# Reshaping a nanobody interface, swap by swap

The target is an extradiol ring-cleavage dioxygenase LigAB LigA subunit domain-containing protein from a Chloroflexota bacterium, possibly just one domain of it.

Target sequence: MSLRALIDVTTKLMTDGEYRNLLVNDPEAALGQFNLSPGEREAVRSRDQWLLEECGLEEWTARWMTSLR

Starting nanobody: EVQLVESGGGLVQAGGSLGLSCSASGLIFSLQLMGWYRQAPGKQREFVARIYGDGSADYADTVKGRFTISRDNAKNTVYLQMNSLKPEDTAVYYCSSLDPIGGEYWGQGTLVTVSS

Folding the sequences together gives this model.
Amino acid sequence: MSLRALIDVTTKLMTDGEYRNLLVNDPEAALGQFNLSPGEREAVRSRDQWLLEECGLEEWTARWMTSLR
Amino acid sequence: EVQLVESGGGLVQAGGSLGLSCSASGLIFSLQLMGWYRQAPGKQREFVARIYGDGSADYADTVKGRFTISRDNAKNTVYLQMNSLKPEDTAVYYCSSLDPIGGEYWGQGTLVTVSS
């Protein structure tokens, strides 16, 4: 459900450089086709470490996501 | 069970080169965000380099142009080639693996000492 969508997004971010650029440049387009919960969507859109950890990401995974620019 | 095992650390003169390896087992290597971090005595662990599943790489500003990360998915191994080493590169170097479900794994570390 929402957990599966977050895993799918994280997988694309770890394996697809064009998708990483899309998330940074147009988060609405990057996340729009995934069935993320409102909390998950805001966490990934903002790349806020506290919000990402609340969604279940471990510390260094969340830190990595905050580094995407 | 996930295991990351670093090798290649040692003592090297400033200006020299050293290659590190990290062998991974117990994971789907091609999906993992592999990386190297380091920790000098009395300091926090810091990011050095990471390599994505698609082969692209990011580096800390302090190592850009001197270090190269690479991966061999057939061997489940990630490498860090360190050139133009400086005394401030002295640290324990840790291999890392971040996976899509949010898990994170660390090796035991390999010591690199750069003498002036």
């Amino acid at each position: 459900m929402s957990l599966r969508a977050l895993i799918d997004v994280t997988t694309k971010l770890m394996t697809d450089g064009e998708y990483r650029n899309l998330l940074v440049n147009d988060p609405e387009a990057a996340l729009g086709q995934f069935n993320l919960s409102p909390g998950e969507r805001e966490a990934v859109r903002s790349r806020d470490q506290w919000l990402l950890e609340e969604c279940g990401l471990e510390e260094w995974t969340a830190r990595w996501m905050t580094s995407l620019r | 069970e996930v295991q990351l095992v670093e090798s290649g650390g040692g003592l090297v003169q400033a200006g020299g080169s050293l290659g590190l390896s990290c062998s991974a087992s117990g994971l789907i290597f091609s999906l993992q965000l592999m990386g190297w971090y380091r920790q000098a005595p009395g300091k926090q662990r810091e990011f050095v380099a990471r390599i994505y599943g698609d082969g692209s790489a990011d580096y800390a500003d302090t190592v850009k142009g001197r270090f190269t990360i690479s991966r061999d998915n057939a061997k489940n191994t990630v490498y860090l080639q360190m050139n133009s080493l400086k005394p401030e590169d002295t640290a324990v170097y840790y291999c890392s693996s971040l996976d899509p479900i949010g898990g994170e794994y660390w090796g035991q570390g390999t010591l690199v000492t750069v003498s002036s």

Numbering is sequential along each chain, with no antibody scheme. All structures and outcomes here are computed, not measured, with effects judged by comparing predicted interfaces.

The nanobody sits on a largely helical surface. Its CDR1 and CDR2 loops meet the target's Met14 and Trp64, and CDR2 also reaches Arg20. CDR3 runs from the target's Ile7 and Thr11 to Glu58 and Trp60, where framework residues join in. The starting design is the first lead.

## 1. Y52F and L98Q

The binder's Tyr52 lies against the target's Met14, Arg20 and Trp64, hydrogen-bonding to Trp64. Its Leu98 touches Trp60 and Trp64. Computed binding drops sharply, and no reliable pose emerges. Losing the tyrosine hydroxyl or putting an amide between the tryptophans could each be responsible.

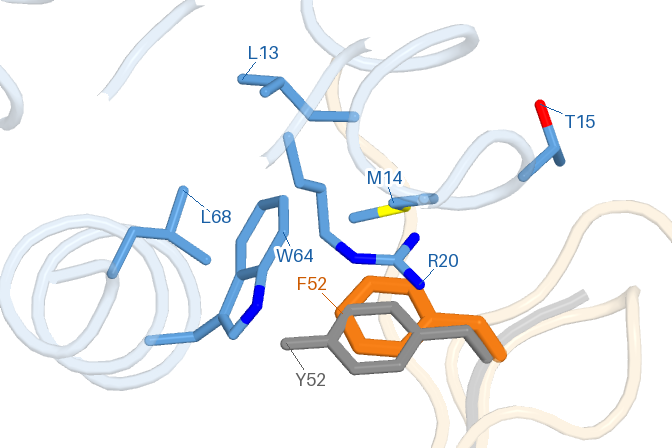
Y52F, overlaid on the earlier pose near Met14, Arg20 and Trp64, with the old side chain gray, the new one orange and target residues blue. Throughout, dashed lines are the polar contacts of just the one model drawn; the text counts only contacts that most of the models share.

## 2. L98D

Here only the binder's Leu98, between the target's two tryptophans, changes. Computed binding falls steeply, leaving the placement uncertain. Aspartate probably pays heavily to shed water in this nonpolar setting.

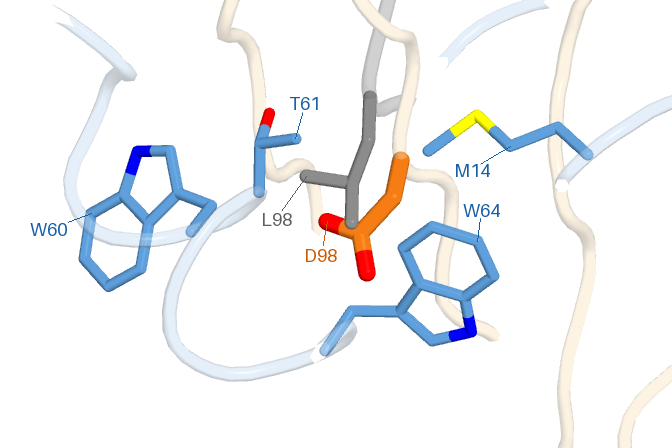
L98D with the target's Met14, Trp60, Thr61 and Trp64.

## 3. L33G and S56L

The binder's Leu33 rests on the target's Met14 and Trp64, while Ser56 hydrogen-bonds to Arg20. The candidate goes far down in computed binding and has no dependable pose. Glycine may leave a hydrophobic gap, though the leucine at 56 could contribute.

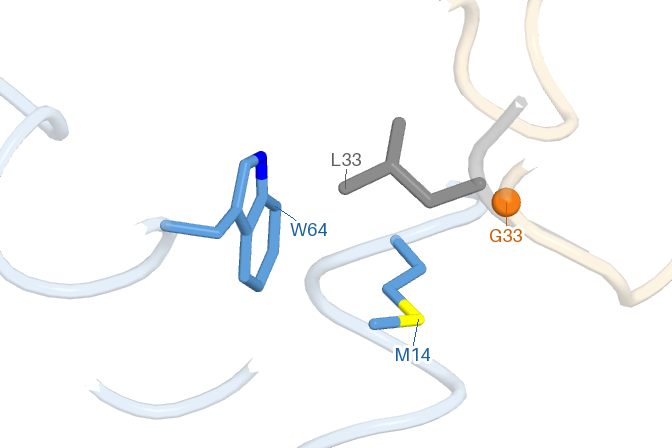
L33G beside the target's Met14 and Trp64.

## 4. Y52F, L98E and P100L

Alongside Tyr52 and Leu98, this candidate replaces the binder's Pro100, which touches the target's Thr11 and Met14. The result is a large fall in computed binding, without a credible docking. Glutamate may repeat aspartate's problem at 98, but the swaps cannot be separated.

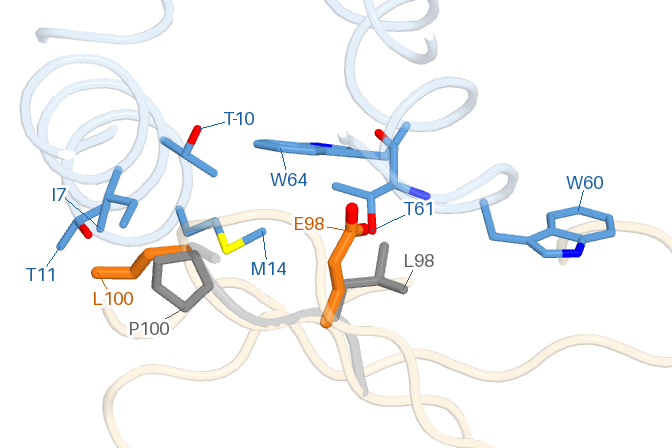
P100L and L98E, overlaid on the earlier pose near the target's Thr11, Met14, Trp60 and Trp64.

## 5. S30L, L31Y and R50M

The binder's Ser30 has no lasting contact, Leu31 grazes the target's Met14 and Thr15, and Arg50 leans on Trp64. Computed binding goes down. Met50 still meets Trp64 and Tyr31 skims Thr15, so the contacts explain little. Arginine's charge may suit the tryptophan ring better.

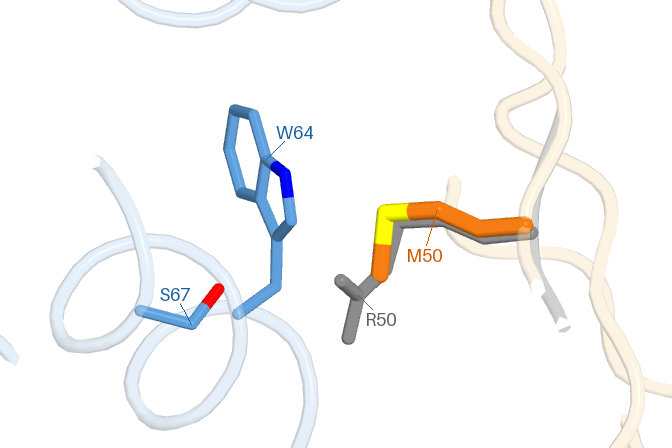
R50M beside the target's Trp64 and Ser67.

## 6. S56G and D99R

The binder's Ser56 hydrogen-bonds to the target's Arg20, and Asp99 only brushes Met14. Computed binding goes up, making this the current lead.

Gly56 gives up the hydrogen bond, and Arg99 hardly engages the target. Elsewhere, the binder's Asp54, Pro100 and Ile101 gain contacts with Asp16, Thr10 and Leu3 respectively, while Arg45 leaves Trp60 and Leu98 leaves Trp64. The loops may be settling differently, with neither swap clearly responsible.

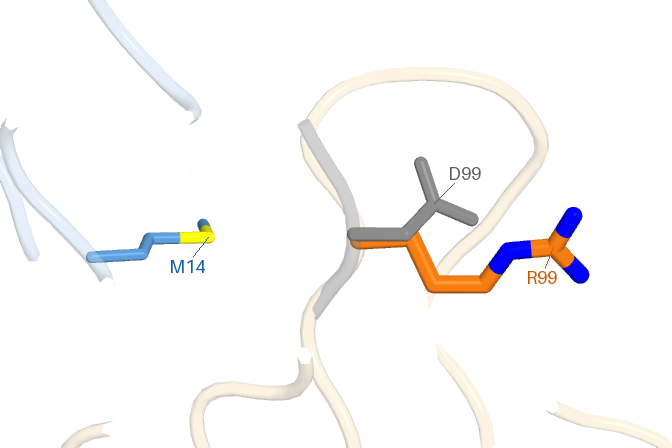
D99R near the target's Met14.

## 7. P100N

In the current lead, Pro100 nestles against the target's Thr10, Thr11 and Met14. With asparagine there, computed binding plunges and the pose is unresolved. Proline probably both stiffens CDR3 and offers a compact nonpolar surface.

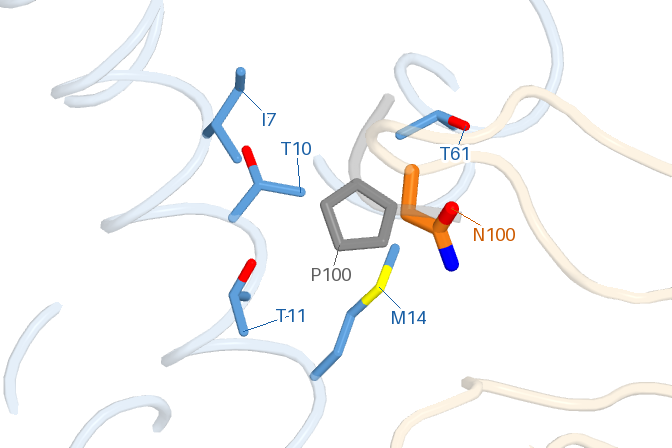
P100N, overlaid on the earlier pose near the target's Thr10, Thr11 and Met14.

## 8. L33I and E104Q

The binder's Leu33 touches the target's Met14 and Trp64. Its Glu104 hydrogen-bonds to the backbone from Glu59 to Thr61, but sits near the like-charged Glu58. Computed binding holds about level, so the lead stays.

Ile33 keeps both partners, suggesting that a similar aliphatic side chain fits. Gln104 retains only contact with Trp60. Relief of charge repulsion may offset the lost hydrogen bonds.

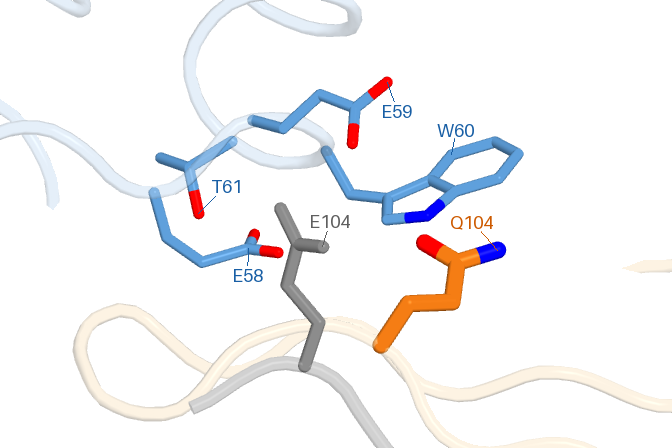
E104Q beside the target's Glu58, Glu59, Trp60 and Thr61.

## 9. L31R, L33M and Y52E

All three replaced binder residues neighbor the target's Met14: Leu31 loosely, Leu33 and Tyr52 closely. Computed binding is far lower, and no trustworthy pose remains. Trading an aromatic ring for a carboxylate beside Met14 and Trp64 is one plausible cause.

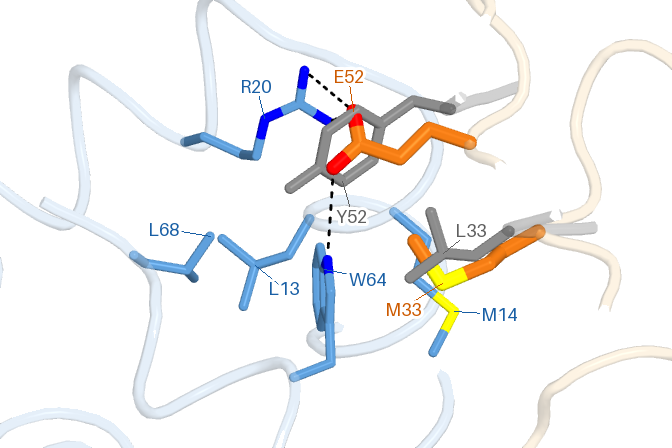
Y52E and L33M near the target's Met14, Arg20 and Trp64.

## 10. L33F, Y52Q and E104T

The binder's Leu33 and Tyr52 share the target's Met14 and Trp64, while Glu104 lies by Glu58 and Trp60. A steep decline in computed binding follows, with the docking in doubt. Phenylalanine might crowd a site where glutamine also fails to replace the tyrosine ring.

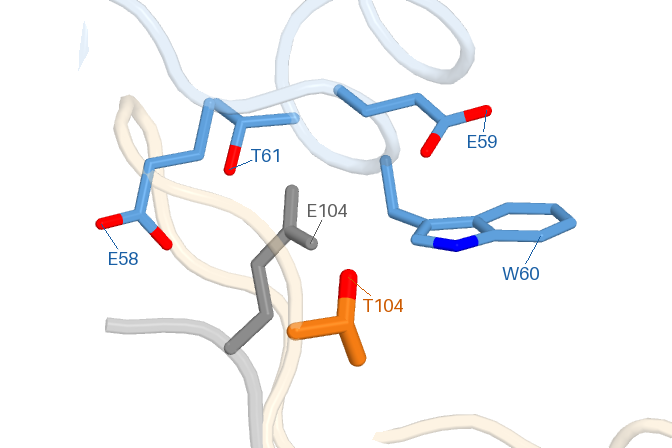
E104T, overlaid on the earlier pose near the target's Glu58, Trp60 and Thr61.

## 11. L33H and P100L

The binder's Leu33 and Pro100 both press on the target's Met14. Computed binding sinks a long way, and the nanobody cannot be placed reliably. Histidine adds polarity and leucine removes proline's backbone constraint, either of which could hurt.

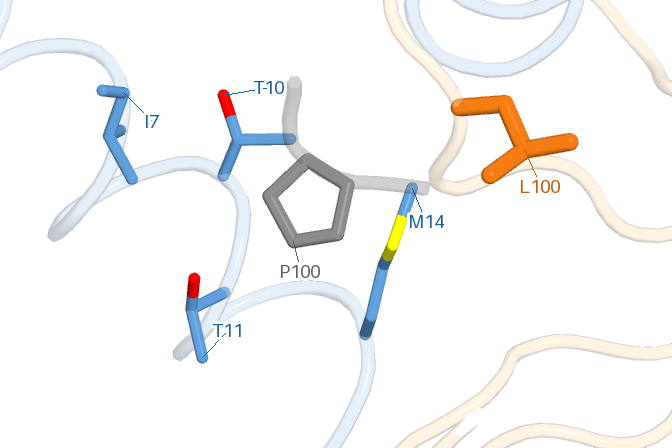
P100L, overlaid on the earlier pose near the target's Thr10, Thr11 and Met14.

## 12. Y52H

This swap exchanges one ring for another where the binder's Tyr52 meets the target's Met14, Arg20 and Trp64. Computed binding goes down sharply.

His52 keeps those partners and a hydrogen bond to Trp64, although the binder loses distant contacts with Leu3 and Glu58. The smaller, more polar ring may fill the site less well. Having the same partners does not guarantee the same fit.

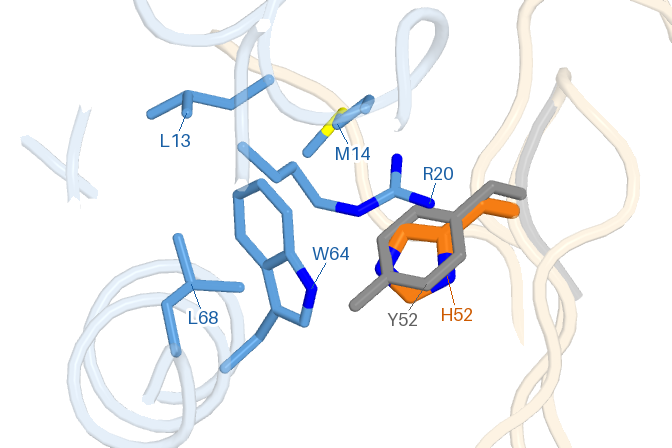
Y52H among the target's Met14, Arg20 and Trp64.

## 13. Y52L, L98K and G103P

Besides Tyr52, the binder loses Leu98, now on the target's Trp60, and Gly103, which skims Glu58. The candidate shows much lower computed binding and no convincing pose. A missing ring, a charge at 98 and a constrained backbone are all suspects.

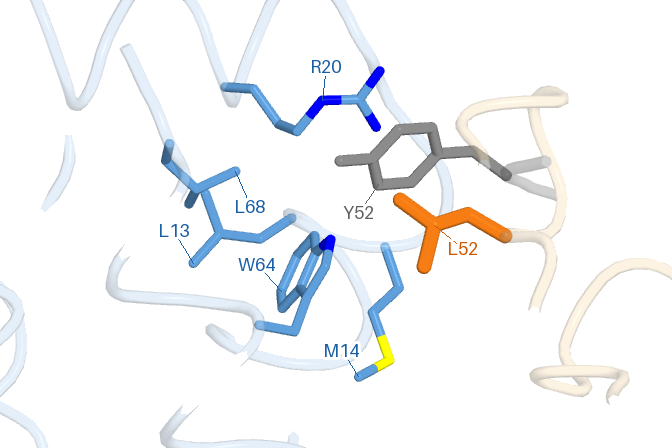
Y52L near the target's Met14, Arg20 and Trp64.

## 14. Y52R

Arginine alone replaces the binder's Tyr52, beside the target's Met14, Arg20 and Trp64. Computed binding tumbles, and the pose becomes uncertain. Repulsion from Arg20 may add to the cost of losing tyrosine's shape.

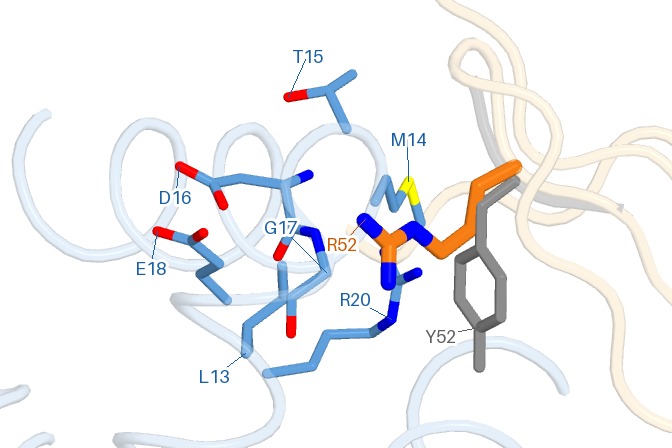
Y52R, overlaid on the earlier pose near the target's Met14, Asp16 and Arg20.

## 15. S30R, G103R and E104V

The binder's Ser30 makes no regular contact, while Gly103 and Glu104 border the target's Glu58. Up goes computed binding, and all three swaps enter the current lead.

Val104 rests on Glu58 without the former backbone hydrogen bonds. Arg30 grazes Thr15, and Arg103 finds no steady partner. The binder's Arg45 regains Trp60, Asp54 bonds to the Asp16 backbone, and Leu98 shifts from Trp60 to Thr61. A more positive binder may suit this acidic edge, though removing the charge at 104 brought no net gain in candidate 8.

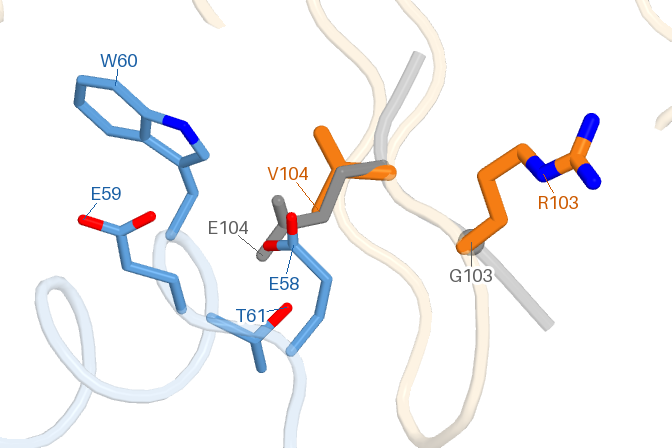
E104V and G103R near the target's Glu58, Glu59, Trp60 and Thr61.

## 16. Q32Y

The binder's Gln32, in CDR1, has no consistent contact with the target. Computed binding rises, and the swap joins the current lead. Tyr32 lies across the target's Thr11, Met14 and Thr15. Its broad ring probably covers helix surface that glutamine left unused.

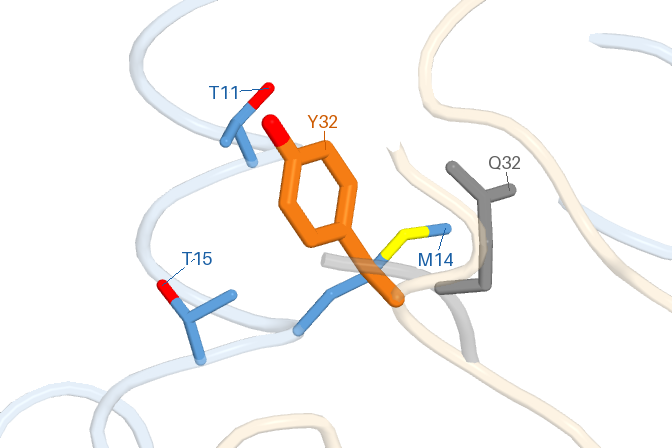
Q32Y with the target's Thr11, Met14 and Thr15.

## 17. D54W and L98Q

The binder's Asp54 forms a salt bridge with the target's Arg20 and hydrogen-bonds to the Asp16 and Gly17 backbone. Leu98 now touches Trp60, Thr61 and Trp64. Computed binding drops a long way, so the lead stands.

Trp54 covers Thr15 to Gly17 and bonds to the Met14 backbone, while the binder's Asp58 takes up a salt bridge with Arg20. Gln98 touches Met14 and bonds to Thr61, but leaves both tryptophans. These new contacts apparently cannot compensate for the lost ones.

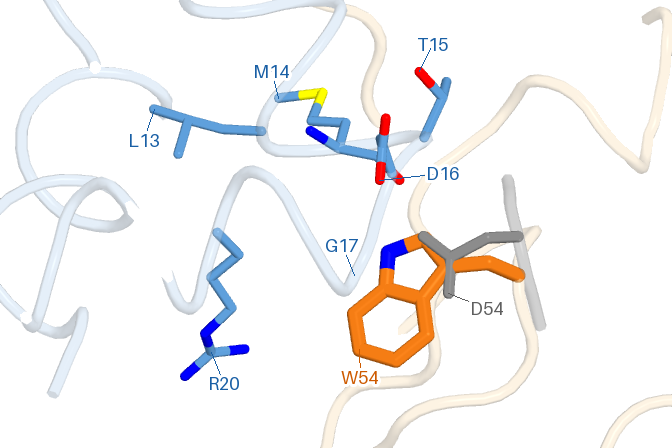
D54W near the target's Met14, Thr15, Asp16, Gly17 and Arg20.

## What this target wants

The best design is candidate 16, carrying S30R, Q32Y, S56G, D99R, G103R and E104V. Its computed binding is far above the starting design's, and its interface is confidently predicted.

Final sequence: EVQLVESGGGLVQAGGSLGLSCSASGLIFRLYLMGWYRQAPGKQREFVARIYGDGGADYADTVKGRFTISRDNAKNTVYLQMNSLKPEDTAVYYCSSLRPIGRVYWGQGTLVTVSS

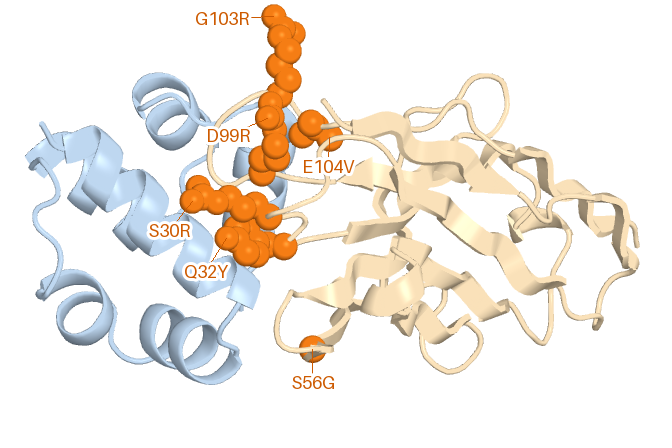
The final complex, with the target pale blue, the binder pale orange and side chains that differ from the start as orange spheres.

The predictions favor a nonpolar and aromatic core around the target's Met14, Trp60 and Trp64. On the binder, that means tyrosine at 32 and 52, leucine or perhaps isoleucine at 33, leucine at 98 and proline at 100. The evidence is clearest for positions 32, 52, 98 and 100, each tested alone. The binder's Tyr37, Arg45 and Trp106 also surround Trp60, and Ile101 covers Leu3 and Ile7, though none was varied.

At the rim, the modelled interface pairs the binder's Asp54 with the target's Arg20, and Arg50 with Trp64 and Ser67. It accommodates glycine at 56, valine at 104 and arginines at 30, 99 and 103, but only as tested in groups.

The predictions argue against polar or charged side chains at 98, replacing Tyr52 even with another ring, and giving up Pro100. They favor preserving that core and extending it onto uncovered helix surface, as Tyr32 does.